# Reading a nanobody interface on an S4 domain, one mutation at a time

The target was an RNA-binding S4 domain-containing protein from Eubacteriales; S4 domains are small folds best known for binding structured RNA. The binder was a nanobody of 117 residues, numbered here sequentially along the chain rather than by an antibody scheme.

Target sequence: MEKQEKEIIIKTEYIKLDSFLKLSNICSSGGEAKMRILDGEFKVDGEVCLQRGKKLRPGMKVNAEGAEYIIKAEENKP

Starting binder sequence: EVQLVESGGGLVQTGGSLRLSCTASGSILIFNLMGWYRQVPGTQYELVAGILRNGTKSYEDSVKGRFTISRDNAKNTLYLQMNSLKPEDTGMYYCAGFLRRLNLESWGQGTQVTVSS

Predicted structure:
């Protein structure tokens, strides 16, 4: 199966890992996100991340469920 | 049920070091994850450092390079070496273990770390 690459656009300086998992619909709740993060299911920039509050900024990558998500800033910050 | 007891907190000057210990009443290898949490005033607890059963470690960004988590499985003890301490590191530090199979969390009572200017 081909590995998926996806983009998530944020309007803020950063998004926390647990919020990202909810925004991207990888997790349906904060409780699900907590448990799966603490199981080591997710990588940030190639390293397993156990911190729910990990700040994800434009250019960073999250690996989840066989897909790679890149965090992007909203274009044309005037 | 495994009980966790922290020790090693105290008062230290900026730039100083502390070593926290967390002794378990039973085998720490039952936990899928053990870690150190700290409570930030007005917010929920945040995982400062964690170690998975397989030895994989993870750290909060603000402590990377300064804090080291380790364990001694024979002594059923989890450690946090805290170097180059800053006033921002002040808080109550908790040892916790998570056992996914039973959906159980074990928490210690906490140990206070205070870093003076």
């Amino acid at each position: 199966m081909e590995k998926q690459e996806k983009e998530i656009i944020i309007k803020t300086e950063y998004i926390k890992l647990d919020s990202f998992l909810k925004l991207s619909n990888i997790c349906s709740s904060g409780g699900e996100a907590k448990m799966r993060i603490l199981d080591g299911e997710f990588k940030v920039d190639g390293e397993v991340c156990l911190q729910r509050g990990k700040k994800l900024r434009p250019g960073m990558k999250v690996n989840a469920e066989g897909a790679e998500y890149i965090i992007k800033a909203e274009e044309n910050k005037p | 049920e495994v009980q966790l007891v922290e020790s090693g907190g105290g008062l230290v000057q900026t730039g100083g070091s502390l070593r926290l210990s967390c002794t378990a009443s039973g085998s720490i290898l039952i936990f899928n994850l053990m870690g150190w949490y700290r409570q930030v005033p007005g917010t929920q607890y945040e995982l400062v450092a964690g170690i998975l059963r397989n030895g994989t470690k993870s750290y909060e960004d603000s402590v990377k390079g300064r804090f080291t988590i380790s364990r001694d499985n024979a002594k059923n003890t989890l450690y946090l070496q805290m170097n180059s301490l800053k006033p921002e590191d002040t808080g109550m530090y908790y040892c916790a273990g998570f056992l996914r199979r039973l959906n159980l969390e074990s928490w210690g009572q906490g140990t206070q770390v205070t870093v003076s200017s």

Everything below is computed: a structure prediction model's reading of the interface, not a laboratory assay, decided each outcome.

## The site and the starting contacts

The starting binder sat against a helix carrying the target's K34, M35, L38 and D39, and nearby loops carrying V48, L50, Q51 and K54. The surface was mixed, with greasy side chains set among charged ones.

Three parts of the binder covered it. In CDR1, L33 packed on L38. In and around CDR2, L47, L52 and S58 gathered at L50, T56 packed on V48, E60 lay against Q51, and D61 paired with K54, though K64 brought a like charge close to that lysine. In CDR3, F98 packed on M35, R100 formed a salt bridge with D39, and E105 formed one with K34.

## CDR1 against L38

The first mutant carried L33R, replacing the CDR1 leucine that packed on the target's L38. Assessed against the starting design, L33R was predicted to underperform. The model found no reliable placement for the arginine. A likely reason is that a long, charged side chain is a poor substitute for a greasy one facing leucine.

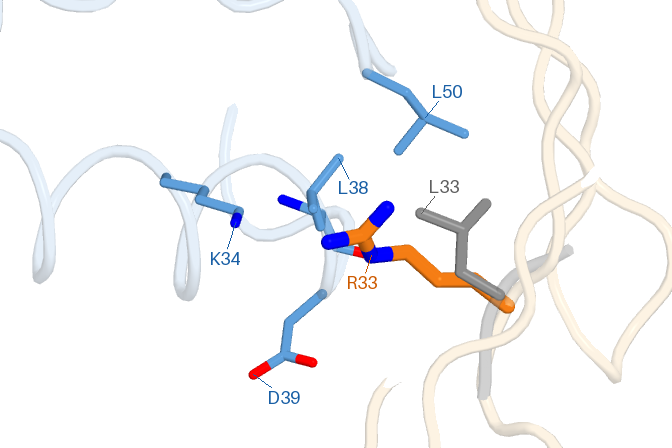
Close-up of L33R with target residues K34, L38, D39 and L50; the old side chain is gray, the new one orange and the target's residues blue. Throughout, dashed lines are the polar contacts of just the one model drawn; the text counts only contacts that most of the models share.

## CDR2 around L50, with CDR3's R100

The next mutant combined L52Y and R100N. L52 packed on the target's L50, while R100 packed on D39 and formed a salt bridge with it. With both mutations applied, contact with the target was expected to weaken. Neither new side chain was placed with confidence. Asparagine has no charge to offer D39, which may have contributed, but the pair cannot be separated.

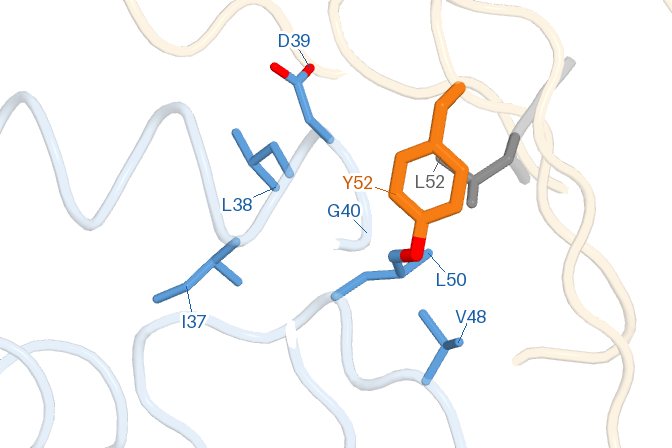
Close-up of L52Y with target residues I37, L38, D39, G40, V48 and L50.

S58Y and Y59N came next, together. The S58 side chain hydrogen-bonded to the backbone of L50 and packed on that residue; neighboring Y59 only grazed Q51. Put simply, the pair was predicted to make the binder stick to the target less tightly. Both new side chains were left without a dependable position. The bulk of tyrosine in a small serine's place may have been the problem, though Y59N could have shared in it.

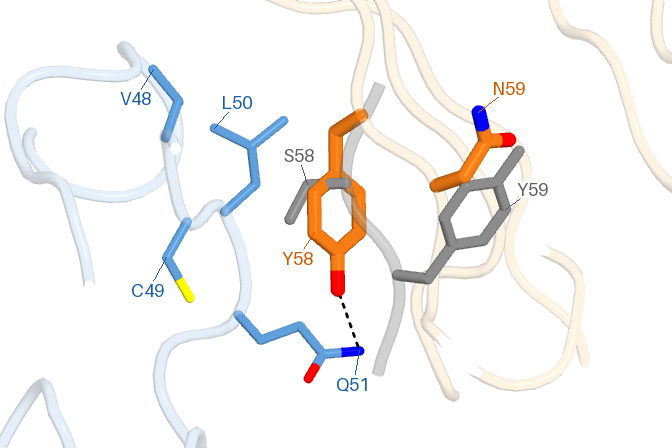
Close-up of S58Y and Y59N with target residues V48, C49, L50 and Q51.

S58E then tested the serine position alone, with the same L50 contacts at stake. With S58E in place, the binder was predicted to underperform the current lead, still the starting design. The glutamate's position could not be trusted either. It is larger than serine and negatively charged, and either property could have disturbed the fit at L50.

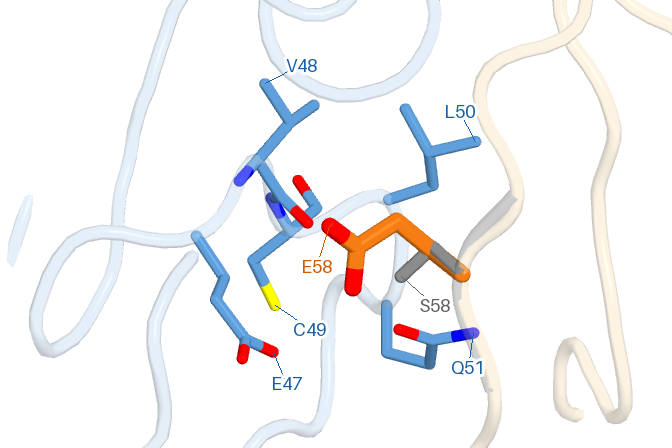
Close-up of S58E with target residues E47, V48, C49, L50 and Q51.

The next mutant paired L52N with Y59N, changing the leucine that packed on L50 and the tyrosine at the edge of Q51. In silico, the double mutant's affinity declined relative to the current lead. The model was unsure of both asparagines. At position 52, a polar side chain probably suited the target's leucine less well than a greasy one.

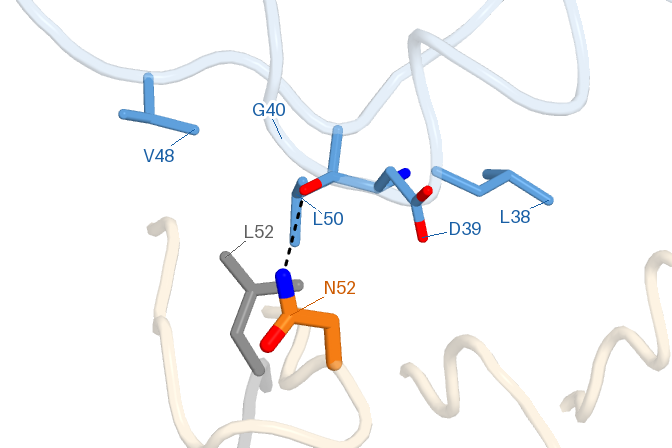
Close-up of L52N with target residues L38, D39, G40, V48 and L50.

L52V and Y59D followed, at the same two positions. Once they were introduced, the binder was predicted to become weaker. Again, neither replacement had a clear pose. Valine is greasy but shorter than leucine, so it may have filled the space by L50 less fully; the effect of Y59D could not be told apart from it.

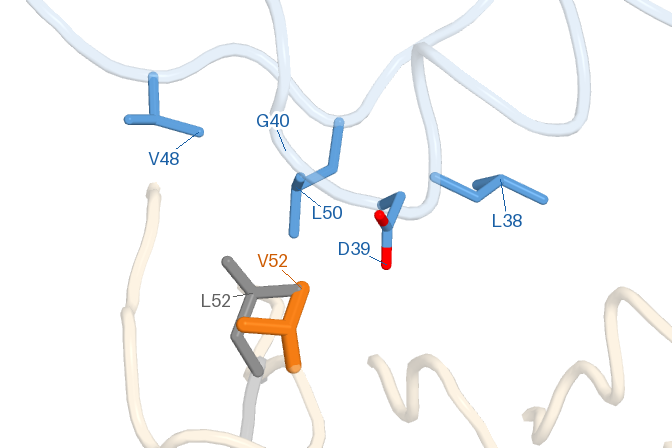
Close-up of L52V with target residues L38, D39, G40, V48 and L50.

Another mutant joined S58R in CDR2 to R100S in CDR3, putting at risk both the serine's contacts with L50 and the arginine's salt bridge with D39. Assessed together, the two were predicted to underperform the current lead. No firm contacts could be read for either residue. Serine cannot replace arginine's charge opposite D39, a plausible part of the loss, but S58R may have mattered as much.

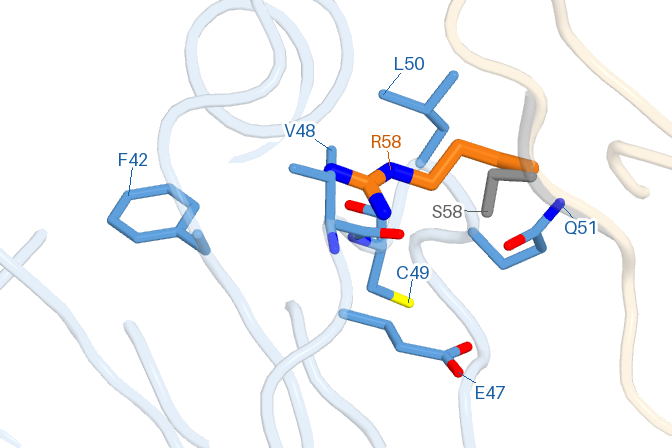
Close-up of S58R with target residues F42, E47, V48, C49, L50 and Q51.

L52S changed only the leucine packed on L50. When it was applied, contact with the target was expected to weaken. The serine had no well-defined pose. With no second mutation to share the blame, the result suggests that a small, polar side chain gave up useful greasy contact here.

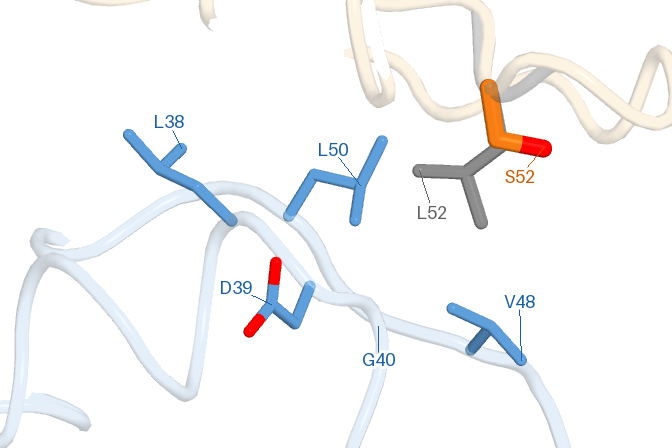
Close-up of L52S with target residues L38, D39, G40, V48 and L50.

G50D altered a CDR2 glycine that made only slight contact with L50. Put simply, G50D was predicted to make the binder stick to the target less tightly. The aspartate's position was uncertain. It added both size and negative charge beside a greasy residue, and either may have been unwelcome.

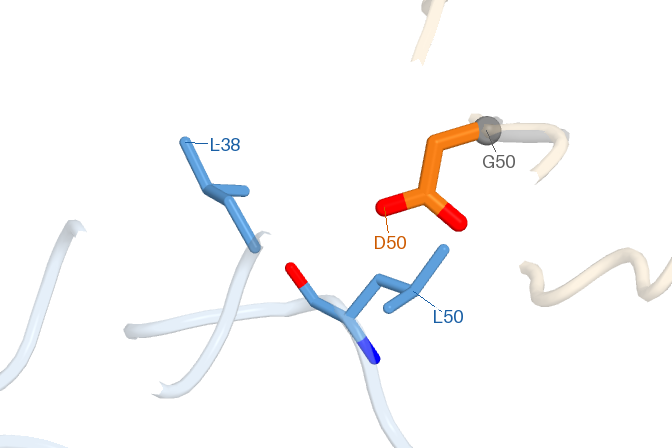
Close-up of G50D with target residues L38 and L50.

## The CDR3 aromatic, with a stop at V48

F98Y changed the CDR3 aromatic that packed on the target's M35. With F98Y in place, the binder was predicted to outperform the starting design by a wide margin, so Y98 was carried forward in the current lead. Y98 packed on L38 instead, and R100 now packed on M35. The N103 side chain hydrogen-bonded to the backbone of G31, and its backbone hydrogen-bonded to K34. Tyrosine keeps the aromatic ring and adds a polar group, which may suit this mixed surface, though the contacts do not fully explain so large a gain.

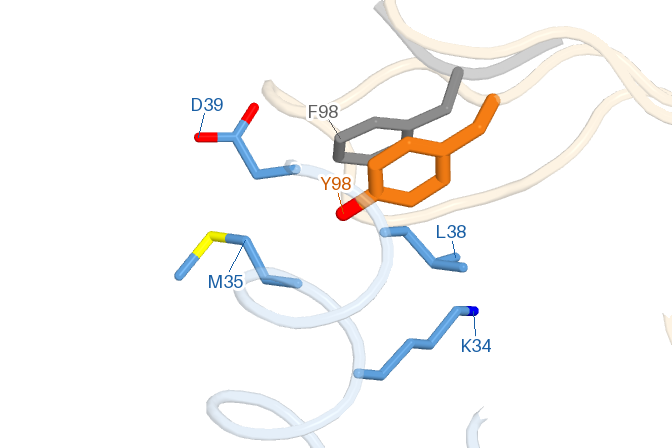
Close-up of F98Y with target residues K34, M35, L38 and D39.

T56F went into this new lead, replacing the CDR2 threonine that packed on V48. In silico, the mutant's affinity declined sharply relative to the current lead. F56 held no steady contact with the target, and the S58 hydrogen bond to the backbone of L50 disappeared. Phenylalanine is greasy but much larger than threonine, so it may simply not have fitted.

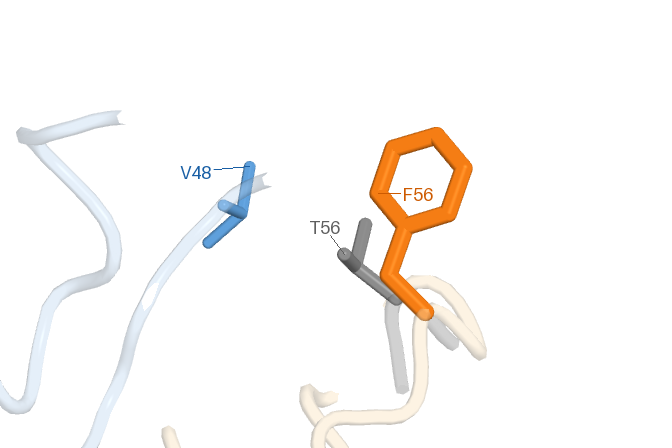
Close-up of T56F with target residue V48.

Y98H returned to the CDR3 aromatic, which now packed on L38. Once Y98H was introduced, the binder was predicted to become weaker. H98 hardly met L38, R100 no longer packed on M35, and both N103 hydrogen bonds were lost, while D61 gained packing on K54. Histidine's smaller, more polar ring probably covered the leucine less well.

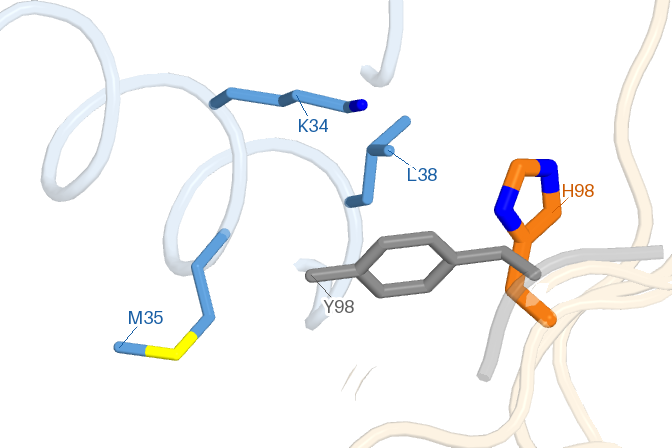
Close-up of Y98H with target residues K34, M35 and L38.

The next mutant combined Y59L, at the edge of Q51, with L99D, at a CDR3 position that made no steady contact. Assessed together, they were predicted to outperform the current lead, and both were kept. Neither mutated residue gained a contact of its own. Elsewhere, N32 hydrogen-bonded to D39, the S58 backbone hydrogen-bonded to Q51, and R100 added a salt bridge with E41, while N103 lost its contacts with G31, K34 and M35. The contacts do not show which mutation helped.

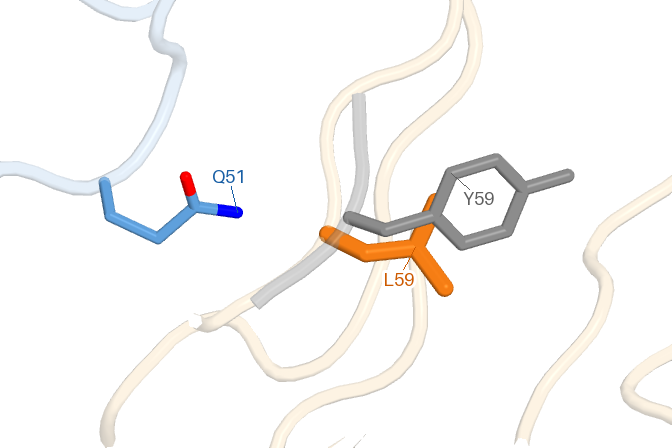
Close-up of Y59L with target residue Q51.

## Greasy swaps in CDR1 and CDR2

L33M and I51L were introduced together. L33 packed on L38, and I51 touched L50 only lightly. When both were applied, contact with the target was expected to strengthen, and the pair joined the current lead. M33 still packed on L38, L51 still made only slight contact with L50, and Y98 now packed on M35 as well as L38. Both swaps kept a greasy character, which may explain why the existing packing survived; the source of the gain is less clear.

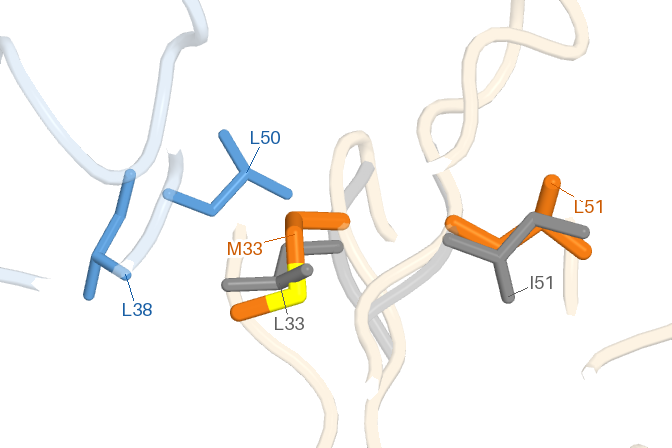
Close-up of L33M and I51L with target residues L38 and L50.

K57R was then paired with L59Y, which restored the starting residue at 59. K57 made slight contact with V48, and L59 with Q51. Put simply, the pair was predicted to make the binder stick to the target just as before, so the lead stayed unchanged, keeping K57 and L59. R57 had no steady contact, and Y59 still only brushed Q51. Both positions lay at the margin of the interface, which fits the small effect.

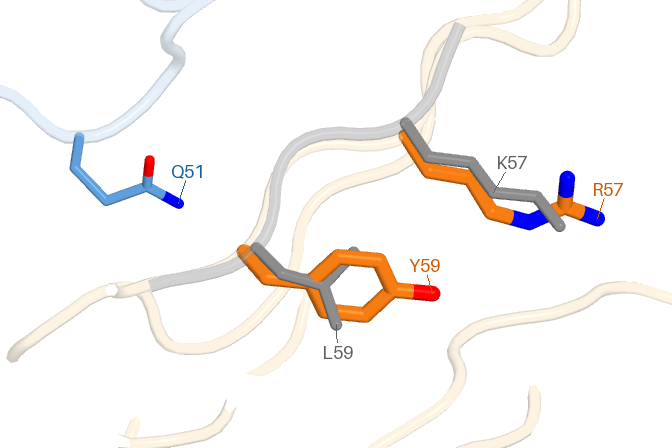
Close-up of L59Y and K57R with target residue Q51.

## CDR3 between the greasy patch and the acids

Y98W and R100L were tested together. Y98 packed on M35 and L38; R100 packed on M35 and D39 and formed salt bridges with D39 and E41. With both in place, the binder was predicted to underperform the current lead by a wide margin. W98 kept only L38, and L100 packed on K34 and M35. M33 lost its packing on L38, and E105 its salt bridge with K34. Leucine cannot pair with acids, a likely part of the loss, but the share due to tryptophan is unknown.

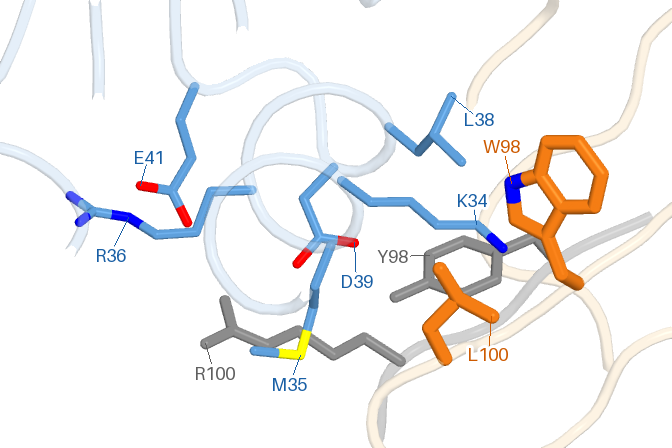
Close-up of R100L and Y98W with target residues K34, M35, R36, L38, D39 and E41.

## The CDR2 positions facing L50

G50A came with L51I, which restored the starting isoleucine. Both G50 and L51 made slight contact with L50. In silico, the double mutant's affinity declined relative to the current lead. A50 now packed on L50, while I51 lost steady contact. Added packing did not bring a predicted gain, and the contacts do not say which change did the harm.

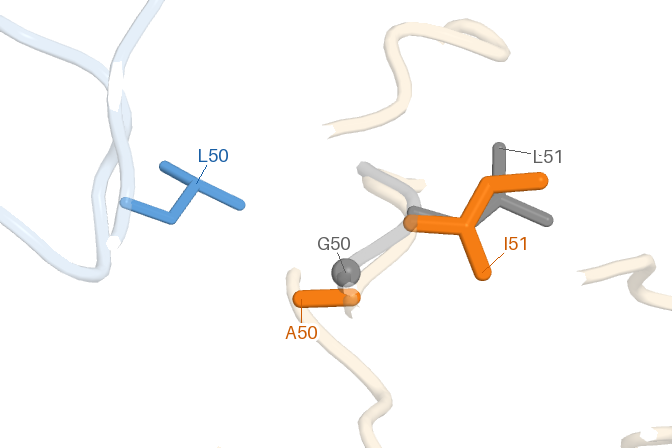
Close-up of G50A and L51I with target residue L50.

L52F enlarged the side chain that, in the current lead, packed on D39 and L50. Once L52F was introduced, the binder was predicted to become much weaker. F52 actually touched more of the target, packing on D39, G40, V48 and L50. But S58 lost its hydrogen bond to Q51, R100 no longer packed on M35, and R100 came close to the like-charged R36. The larger ring may have displaced better contacts around it.

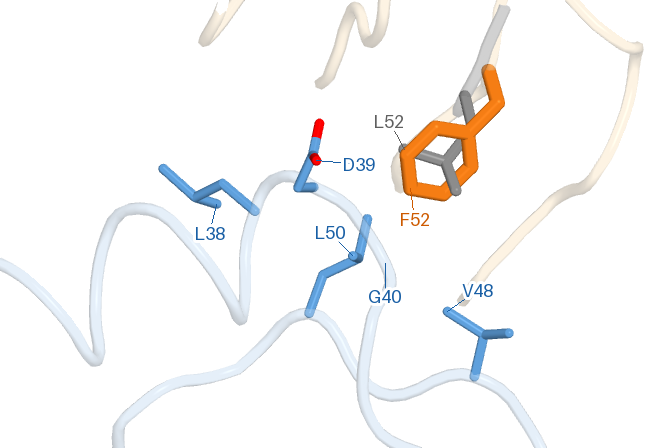
Close-up of L52F with target residues L38, D39, G40, V48 and L50.

G50Y and L52G were combined, putting a large side chain where there had been none and removing the leucine that packed on D39 and L50. Assessed together, they were predicted to underperform the current lead by far. Neither residue had a trustworthy pose. Glycine has no side chain with which to replace leucine's packing, a probable contributor alongside the new bulk at 50.

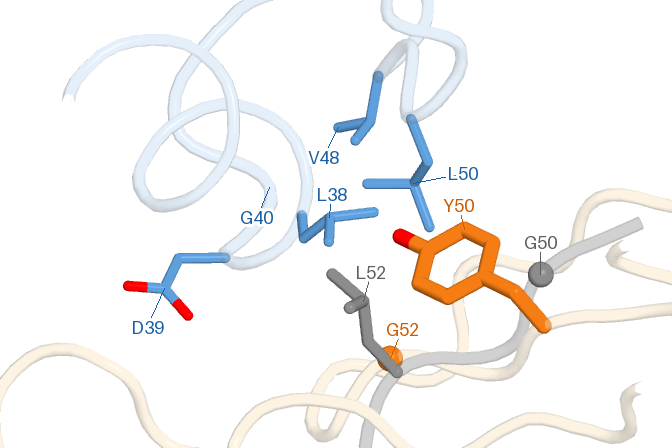
Close-up of L52G and G50Y with target residues L38, D39, G40, V48 and L50.

## The assembled interface

The best design overall was therefore the lead carrying F98Y, Y59L, L99D, L33M and I51L, predicted to be far better than the start.

Final binder sequence: EVQLVESGGGLVQTGGSLRLSCTASGSILIFNMMGWYRQVPGTQYELVAGLLRNGTKSLEDSVKGRFTISRDNAKNTLYLQMNSLKPEDTGMYYCAGYDRRLNLESWGQGTQVTVSS

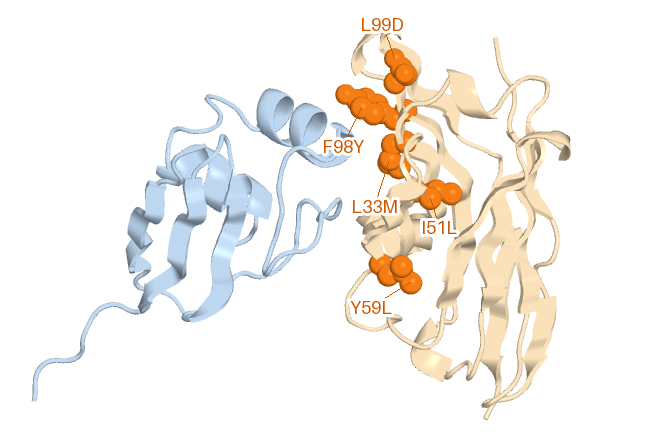
The whole final complex, with the target pale blue, the binder pale orange and the side chains that differ from the start shown as orange spheres.

## What this target wants from a binder

The predictions favored a greasy core with charged partners around it. Position 33 wanted a greasy side chain against L38: leucine and methionine both packed there, while arginine fared worse. Position 98 favored tyrosine over phenylalanine and histidine, each compared singly, for the patch formed by M35 and L38. Tryptophan was tried only alongside the loss of R100, so its own merit remains open.

At position 52, leucine was the best choice tested. Serine and phenylalanine each failed alone, one small and polar, the other too large, and tyrosine, asparagine, valine and glycine failed in company. Position 58 favored a small, polar serine that could hydrogen-bond near L50; glutamate failed alone, and tyrosine and arginine failed in pairs. Threonine suited position 56, where phenylalanine lost V48. Glycine seemed best at 50, with aspartate the only replacement tested by itself.

R100 appeared valuable for its salt bridges with D39 and E41, though every replacement was tested beside another mutation. Around it, E105 paired with K34, D61 with K54, and K64 with E47; these three were never varied, so their importance is inferred from contacts alone. Position 59 seemed more forgiving of leucine or tyrosine, and the benefit of D99 remains unexplained. Above all, the predictions warned against placing charge or polarity on the greasy patch, and against assuming that a larger side chain, or more contact, means a better binder.